# Reading side-chain swaps in a minibinder against Cfr

The target, ribosomal RNA large subunit methyltransferase Cfr: MPESTCVYDVEGVERLRRALRLDPMEVKAFRKGLFKKFRPTSEVLHEFPGGDRLRVHPLTLFRRVDSAIDGATKLLFQTSTGMLIESVILRIGTGRTTLCVSSQIGCAAACSFCATGKMGIARNLSAAEILDQFLQASQIVAGEGEGATIRNLVFMGMGEPLHNEMELVTAIERLTSADFFHHPPSKIIVSTVGIADGMRRLAERFPKVNLALSLHSVRTEVRERLIPVGRRYPLPELRETIRGLNDRFGATVMIEYLLLGGVNDSLEDARELAEWLRGLQVHVNLIPYNPIDEAPELVGSPPETREAFANVLKSAGYKTTTRYSLGGDIEAACGQLVRHENRIRAMSAVGTTVPLTLSE

The starting minibinder: SVEEIVEKFYKLAKVFDKLEDYKLQIEVVGDLLLLMYVLIEDKDFTKEEKEEAKRLLEDLQIALYYPPEEFKKISKEAIKEFVEILKR

The predicted pose of the binder on its target:
Amino acid sequence: MPESTCVYDVEGVERLRRALRLDPMEVKAFRKGLFKKFRPTSEVLHEFPGGDRLRVHPLTLFRRVDSAIDGATKLLFQTSTGMLIESVILRIGTGRTTLCVSSQIGCAAACSFCATGKMGIARNLSAAEILDQFLQASQIVAGEGEGATIRNLVFMGMGEPLHNEMELVTAIERLTSADFFHHPPSKIIVSTVGIADGMRRLAERFPKVNLALSLHSVRTEVRERLIPVGRRYPLPELRETIRGLNDRFGATVMIEYLLLGGVNDSLEDARELAEWLRGLQVHVNLIPYNPIDEAPELVGSPPETREAFANVLKSAGYKTTTRYSLGGDIEAACGQLVRHENRIRAMSAVGTTVPLTLSE
Amino acid sequence: SVEEIVEKFYKLAKVFDKLEDYKLQIEVVGDLLLLMYVLIEDKDFTKEEKEEAKRLLEDLQIALYYPPEEFKKISKEAIKEFVEILKR
């Protein structure tokens, strides 16, 4: 089998071009076909003289599940090790299409409200695997109609993106590069549980990329219960990090706040949040909670409670929005499938990376 | 079986103690986390043992966010304590 070159490997593609004595315009043409026009991969590779030596998709589409009730499509991709990850296409009624992408298989953050944190798996995705979610989803969306594209990209799927910082940075470089996708940095959101040093590095490298902080409470005991990594990145450090981003880059930070009935949704909680945010440049995004089987003790806040909470923040002067809830009819079944399949595959791989014979 | 998973946990705990390579240590912790999660679900722990095991699982998960030296220290302690629970 001839050795194949990853399309995202700039040096490897240049070596292939030179080896085949191809005009640089041949490389520009296949990149435009894939990354700007989102044409079917087989067509683009057929037109490129070295197409049989290119590797485009590290991910295999395992399953597509379309919501019966709204514009959500969940894509289950299989990695080269057989593990599953999720991407979600969200078609909002305003005509905006958003892709939610995964950065890890599983997540080490141990968040109590997240099914991903309950899998016991945390493996980084490569930059190519991150990028291929966007490429394949964009090819699907392009096939839905003339001019249809993914407008927004959010790192709100599986994993903590800043725990996979190196691959994340490479992925964002390709996403925003004129030689590749040329996606506007301002249409990318990286959500984090608050890896403060990673937030600062990301903002310095990509000042136009948006950061969202999964805050969920400003009471230390509540936040640590919901987000155990908060023991490593405490609230005072997060507040100073947001201030630093505001001052140094003029960046508004999105504050994600999951509304959990009887946990963090009182009017006093809203007032404490408003006080904690004083002097910061933020946009508060309230998130209605969708119950998961893995956390049966957690329930969503009633709509009246969410509205009252939001009004406290708005009255305090904060831009406050509520995140759209899509795909509720397909979320549980897809999550169960992913967890089941990944556990089976991960268990079969235990001890294969580092030999168990070293235990002797 | 639960017994097979326990034996794999013991072996990987010993492997972790012998490793110096941070990247390989991360891989072993990933395997240990999976085994801990399965054992917490399937093994016949007492109520107190299950709560202690869950705390140790959480500690090991959080260790992945620390610099290498602190990661190694936290991981070693969590793994050792979990082995002690398994031996009861």

The binder has 88 residues, so every residue numbered above 100 belongs to Cfr. Binder helices 1 and 2 lie along Cfr's C-terminal stretch from Arg343 onward, and helix 2 also reaches Lys118 through Arg123. Helix 3 meets a patch formed by Ala108 to Ala110, His163, Ile195, Pro228 and Val229, bordered by Arg231 and Arg232.

Every structure and outcome here reflects a computed prediction of the interface rather than a laboratory measurement. Each mutant is made from the best design so far, called the parent.

## 1. Position 30

What does tyrosine in place of Gly30 do in helix 2?

The predicted effect is neutral, and the parent stays. Glycine only grazes Gly120, whereas tyrosine rests against Ala122 and Arg123 and hydrogen-bonds to the Ala122 backbone. Elsewhere, Leu19 loses Val354. The new contacts bring no net benefit in this parent.

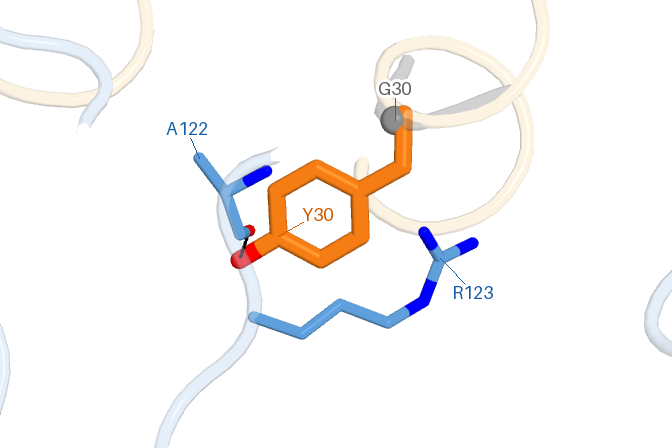
Tyrosine (orange) in place of Gly30 (gray), with Cfr's Ala122 and Arg123 in blue. In every panel, a dashed line is a polar contact in that particular model; only those that persist from model to model count as bonds in the text.

## 2. Positions 30 and 57

What if tyrosine in place of Gly30 comes with lysine in place of Leu57, in helix 3?

Predicted binding is about the same, so neither swap is kept. Tyrosine repeats its contacts. Leu57 has no steady partner, and the longer lysine merely brushes Lys118 and Gly120. Meanwhile, Tyr37 loses its hydrogen bond to the Lys118 backbone and its contact with Gly120, and Leu19 again loses Val354.

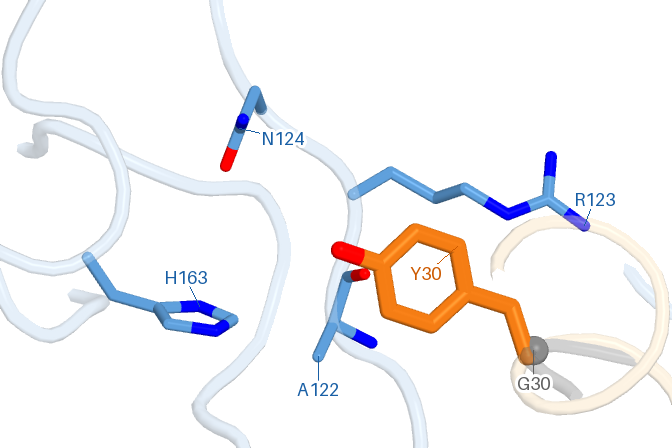
Tyrosine in place of Gly30, with Cfr's Ala122, Arg123, Asn124 and His163.

## 3. Position 37

How does valine in place of Tyr37 fare in helix 2?

The prediction hardly moves, and the parent stands. Tyrosine lies along Lys118, Met119 and Gly120 and hydrogen-bonds to the Lys118 backbone, while the short valine scarcely reaches them. This suggests that the ring's contacts contribute little.

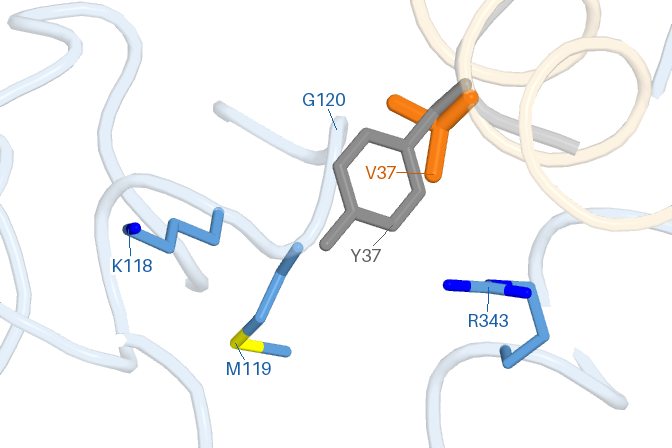
Valine in place of Tyr37, with Cfr's Lys118, Met119, Gly120 and Arg343.

## 4. Positions 14 and 31

What follows from tyrosine in place of Lys14, in helix 1, and valine in place of Asp31, in helix 2?

This mutant is predicted to bind far more weakly and is dropped. In the parent, Lys14 touches Ser359, while Asp31 forms a salt bridge with Arg123, touches Val350 and hydrogen-bonds to the Gly351 backbone. The mutant cannot be placed reliably, so its contacts are unknown. Valine can make neither of aspartate's polar interactions, a plausible cause, but either swap could be responsible.

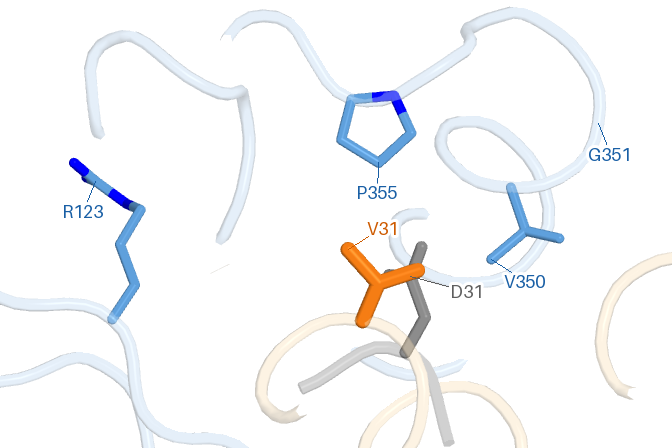
Valine in place of Asp31, with Cfr's Arg123, Val350, Gly351 and Pro355.

## 5. Positions 34, 57 and 65

What happens with isoleucine in place of Leu34, lysine in place of Leu57 and phenylalanine in place of Tyr65?

The predicted effect is positive, and this mutant becomes the parent. In helix 2, Ile34 keeps leucine's partners, Ala346 and Met347, and adds Ile121. In helix 3, Lys57 now hydrogen-bonds to the Lys118 backbone. Phe65 stays among Ala108, Ala109, His163, Ile195 and Val229, giving up Tyr233 and a hydrogen bond to Ala109, while its own backbone bonds to Arg232.

That largely nonpolar pocket may suit a ring without a hydroxyl, though no single swap can take the credit. Among other shifts, Asp42 gains a salt bridge with Arg343.

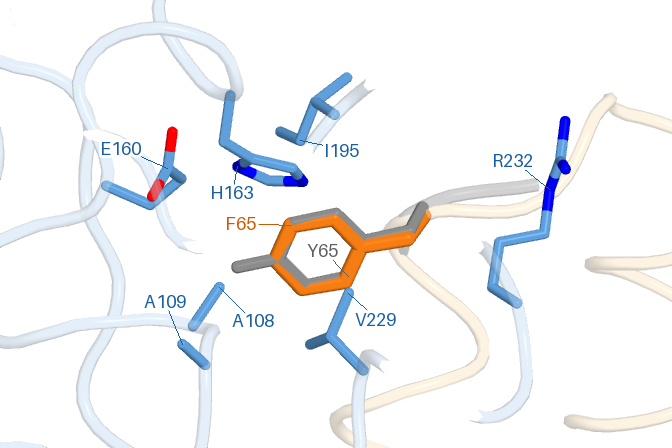
Phenylalanine in place of Tyr65, with Cfr's Ala108, Ala109, Glu160, His163, Ile195, Val229 and Arg232.

## 6. Position 27

What comes of glutamine in place of Glu27, in helix 2?

Predicted binding is essentially unchanged, so glutamate stays. It rests on Thr353, whereas the similarly sized, uncharged glutamine only skims Thr353 and Val354. The negative charge appears dispensable.

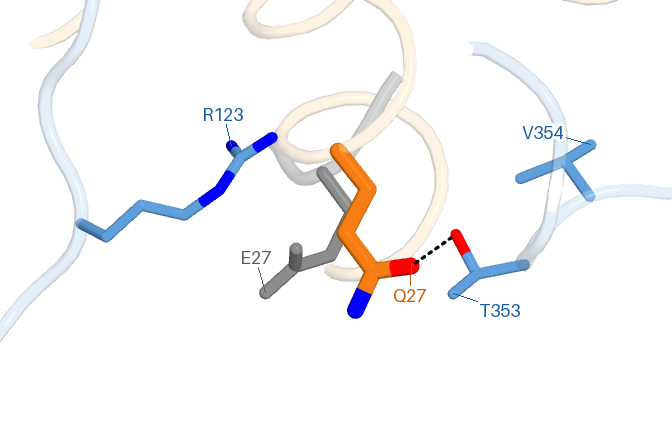
Glutamine in place of Glu27, with Cfr's Arg123, Thr353 and Val354.

## 7. Positions 28 and 62

How does the design respond to alanine in place of Val28 and valine in place of Ile62?

It is predicted to bind more tightly, and both swaps carry forward. Each smaller side chain keeps its partner: Val354 for Ala28 in helix 2, and Pro228 for Val62 in helix 3. Helix 1's contacts shift, with Val15 trading Ser359 for Leu356 and Thr357. Less bulk may let the helices settle better, although the contacts give no clear explanation.

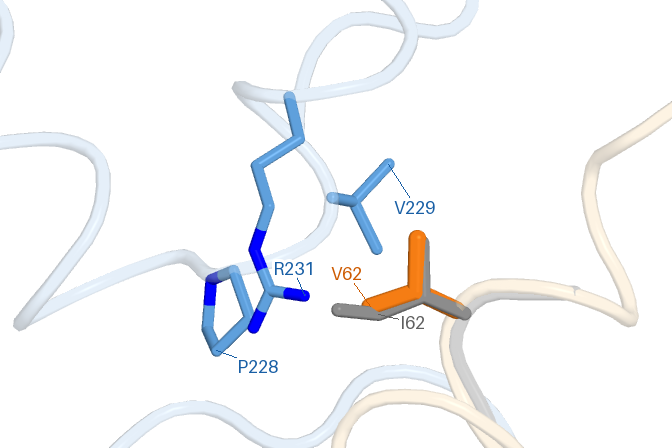
Valine in place of Ile62, with Cfr's Pro228, Val229 and Arg231.

## 8. Position 30

What does tyrosine in place of Gly30 do in the current parent?

Here the predicted effect is positive, making a new parent. Glycine just brushes Arg123, while the ring lies against Ile121, Ala122 and Arg123. Gln61 gains hydrogen bonds to the Cys107 and Ala108 backbones, Ile34 trades Ile121 for Met119, and Asp31 loses its salt bridge. The same swap is neutral in mutant 1, so its value apparently depends on the swaps adopted since.

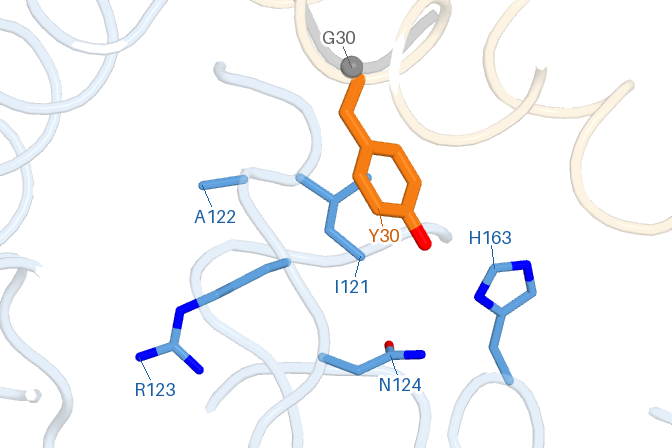
Tyrosine in place of Gly30, with Cfr's Ile121 through Asn124 and His163.

## 9. Positions 30 and 33

What results from isoleucine in place of Tyr30 and phenylalanine in place of Leu33, a helical turn apart?

The predicted effect is strongly negative, and both are discarded. Isoleucine keeps only a faint touch on Ala122. Phe33 settles against Gly120, which leucine only grazes, and Ile34 and Leu64 lose Met119 and Ala108, respectively. Losing tyrosine's broad face may be costly, but the added bulk at position 33 could also matter.

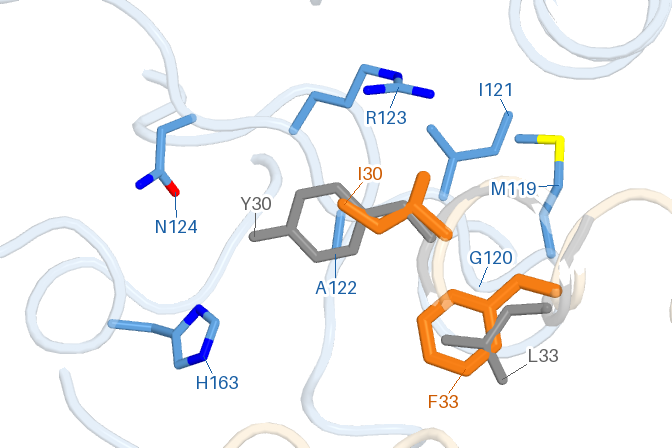
Isoleucine in place of Tyr30 and phenylalanine in place of Leu33, with Cfr's Met119 through Asn124 and His163.

## 10. Position 66

How does threonine in place of Tyr66 fare in the loop after helix 3?

The mutant is predicted to bind much more weakly, so tyrosine stays. Its ring lies against Arg232, which threonine hardly reaches. Aromatic faces pair well with arginine's flat, charged end, and losing that pairing probably contributes to the drop.

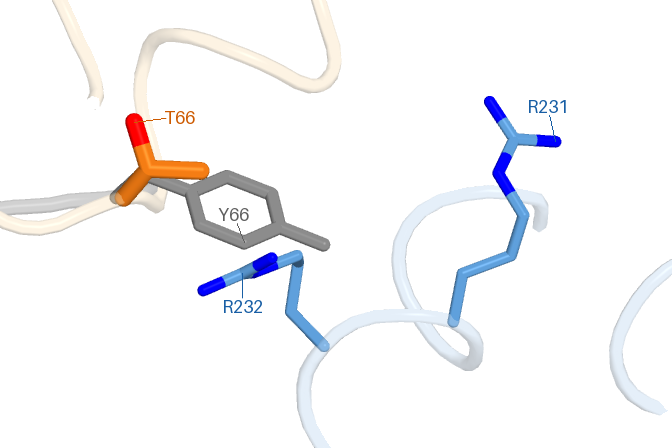
Threonine in place of Tyr66, with Cfr's Arg231 and Arg232.

## 11. Position 8

What does leucine in place of Lys8 do in helix 1?

The predicted effect is negligible, and the parent remains. Leucine keeps lysine's contact with Leu356 and adds Val350, while Lys11 trades Leu356 for Ser359. Lysine's carbon chain may already supply enough nonpolar surface.

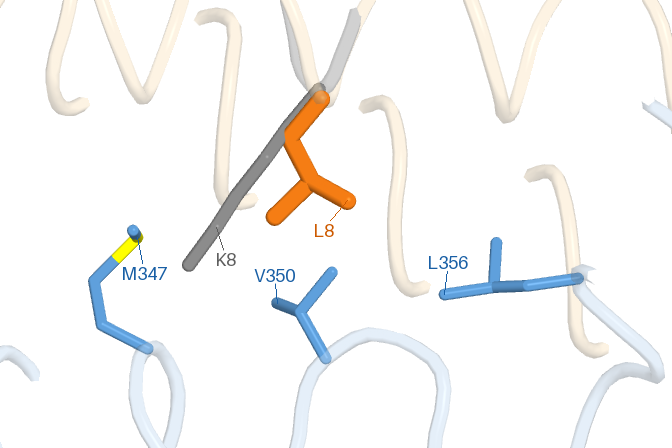
Leucine in place of Lys8, with Cfr's Met347, Val350 and Leu356.

## 12. Position 58

What about isoleucine in place of Glu58, in helix 3?

Predicted binding stays roughly level, and the swap is not kept. Both residues touch Pro228, but isoleucine exchanges the Arg231 salt bridge for contact with Ala110. The new packing may compensate, and Asp59 still pairs with Arg231.

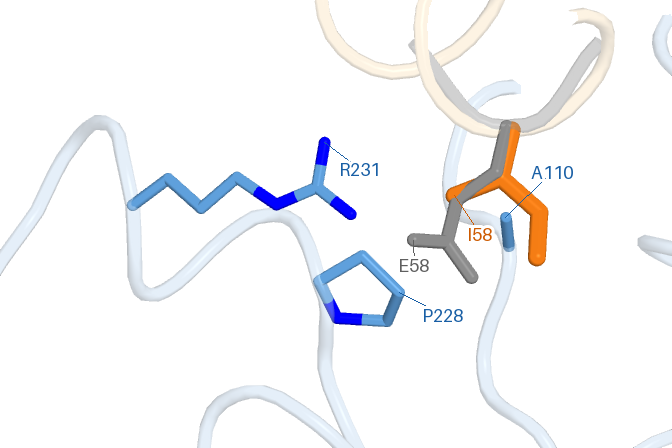
Isoleucine in place of Glu58, with Cfr's Ala110, Pro228 and Arg231.

## 13. Positions 35, 37 and 42

What happens when helix 2 carries valine in place of Leu35, asparagine in place of Tyr37 and lysine in place of Asp42?

The predicted effect is sharply negative, and the parent is retained. Val35 keeps Met347 and Val350, Asn37 largely loses Lys118 and Met119, and Lys42 forfeits the Arg343 salt bridge without finding a steady partner. Since mutant 3 tolerates a small residue at position 37, charge reversal is the likeliest cause, though it is not tested alone.

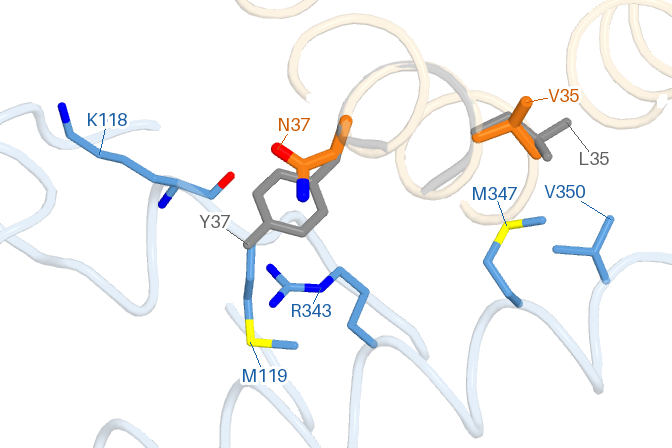
Asparagine in place of Tyr37 and valine in place of Leu35, with Cfr's Lys118, Met119, Arg343, Met347 and Val350.

## What Cfr wants from a binder

The best design overall is mutant 8: SVEEIVEKFYKLAKVFDKLEDYKLQIEAVYDLLILMYVLIEDKDFTKEEKEEAKRLKEDLQVALFYPPEEFKKISKEAIKEFVEILKR

With Ala28, Tyr30, Ile34, Lys57, Val62 and Phe65, it is predicted to bind far more tightly than the start, through a confidently modelled interface.

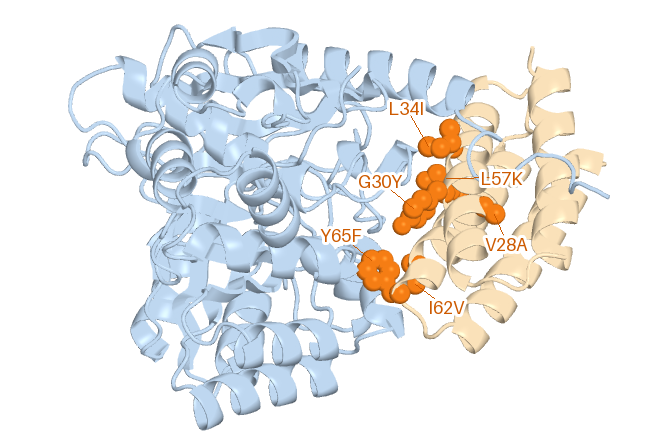
The final complex, with Cfr pale blue, the binder pale orange and the side chains that differ from the start as orange spheres.

The predictions favor aromatic rings at three binder positions: Tyr30 against Ile121 through Arg123, Phe65 in the pocket by Ile195 and Val229, and Tyr66 against Arg232. Tyr30 helps only once other swaps are present. Small nonpolar residues at 28 and 62 are favored as a pair, and Ile34, Lys57 and Phe65 as a group.

The best model also has nonpolar Leu12, Val15, Leu35 and Val38 along Cfr's C-terminal stretch, Asp31 and Gln61 hydrogen-bonded to its backbone, and acids at 42 and 59 facing arginines. Positions 8, 27, 37 and 58 each tolerate the single swap tried. The predictions argue against shrinking Tyr66 to threonine and, less certainly because these swaps come in combinations, against valine at 31, lysine at 42, or isoleucine at 30 with phenylalanine at 33.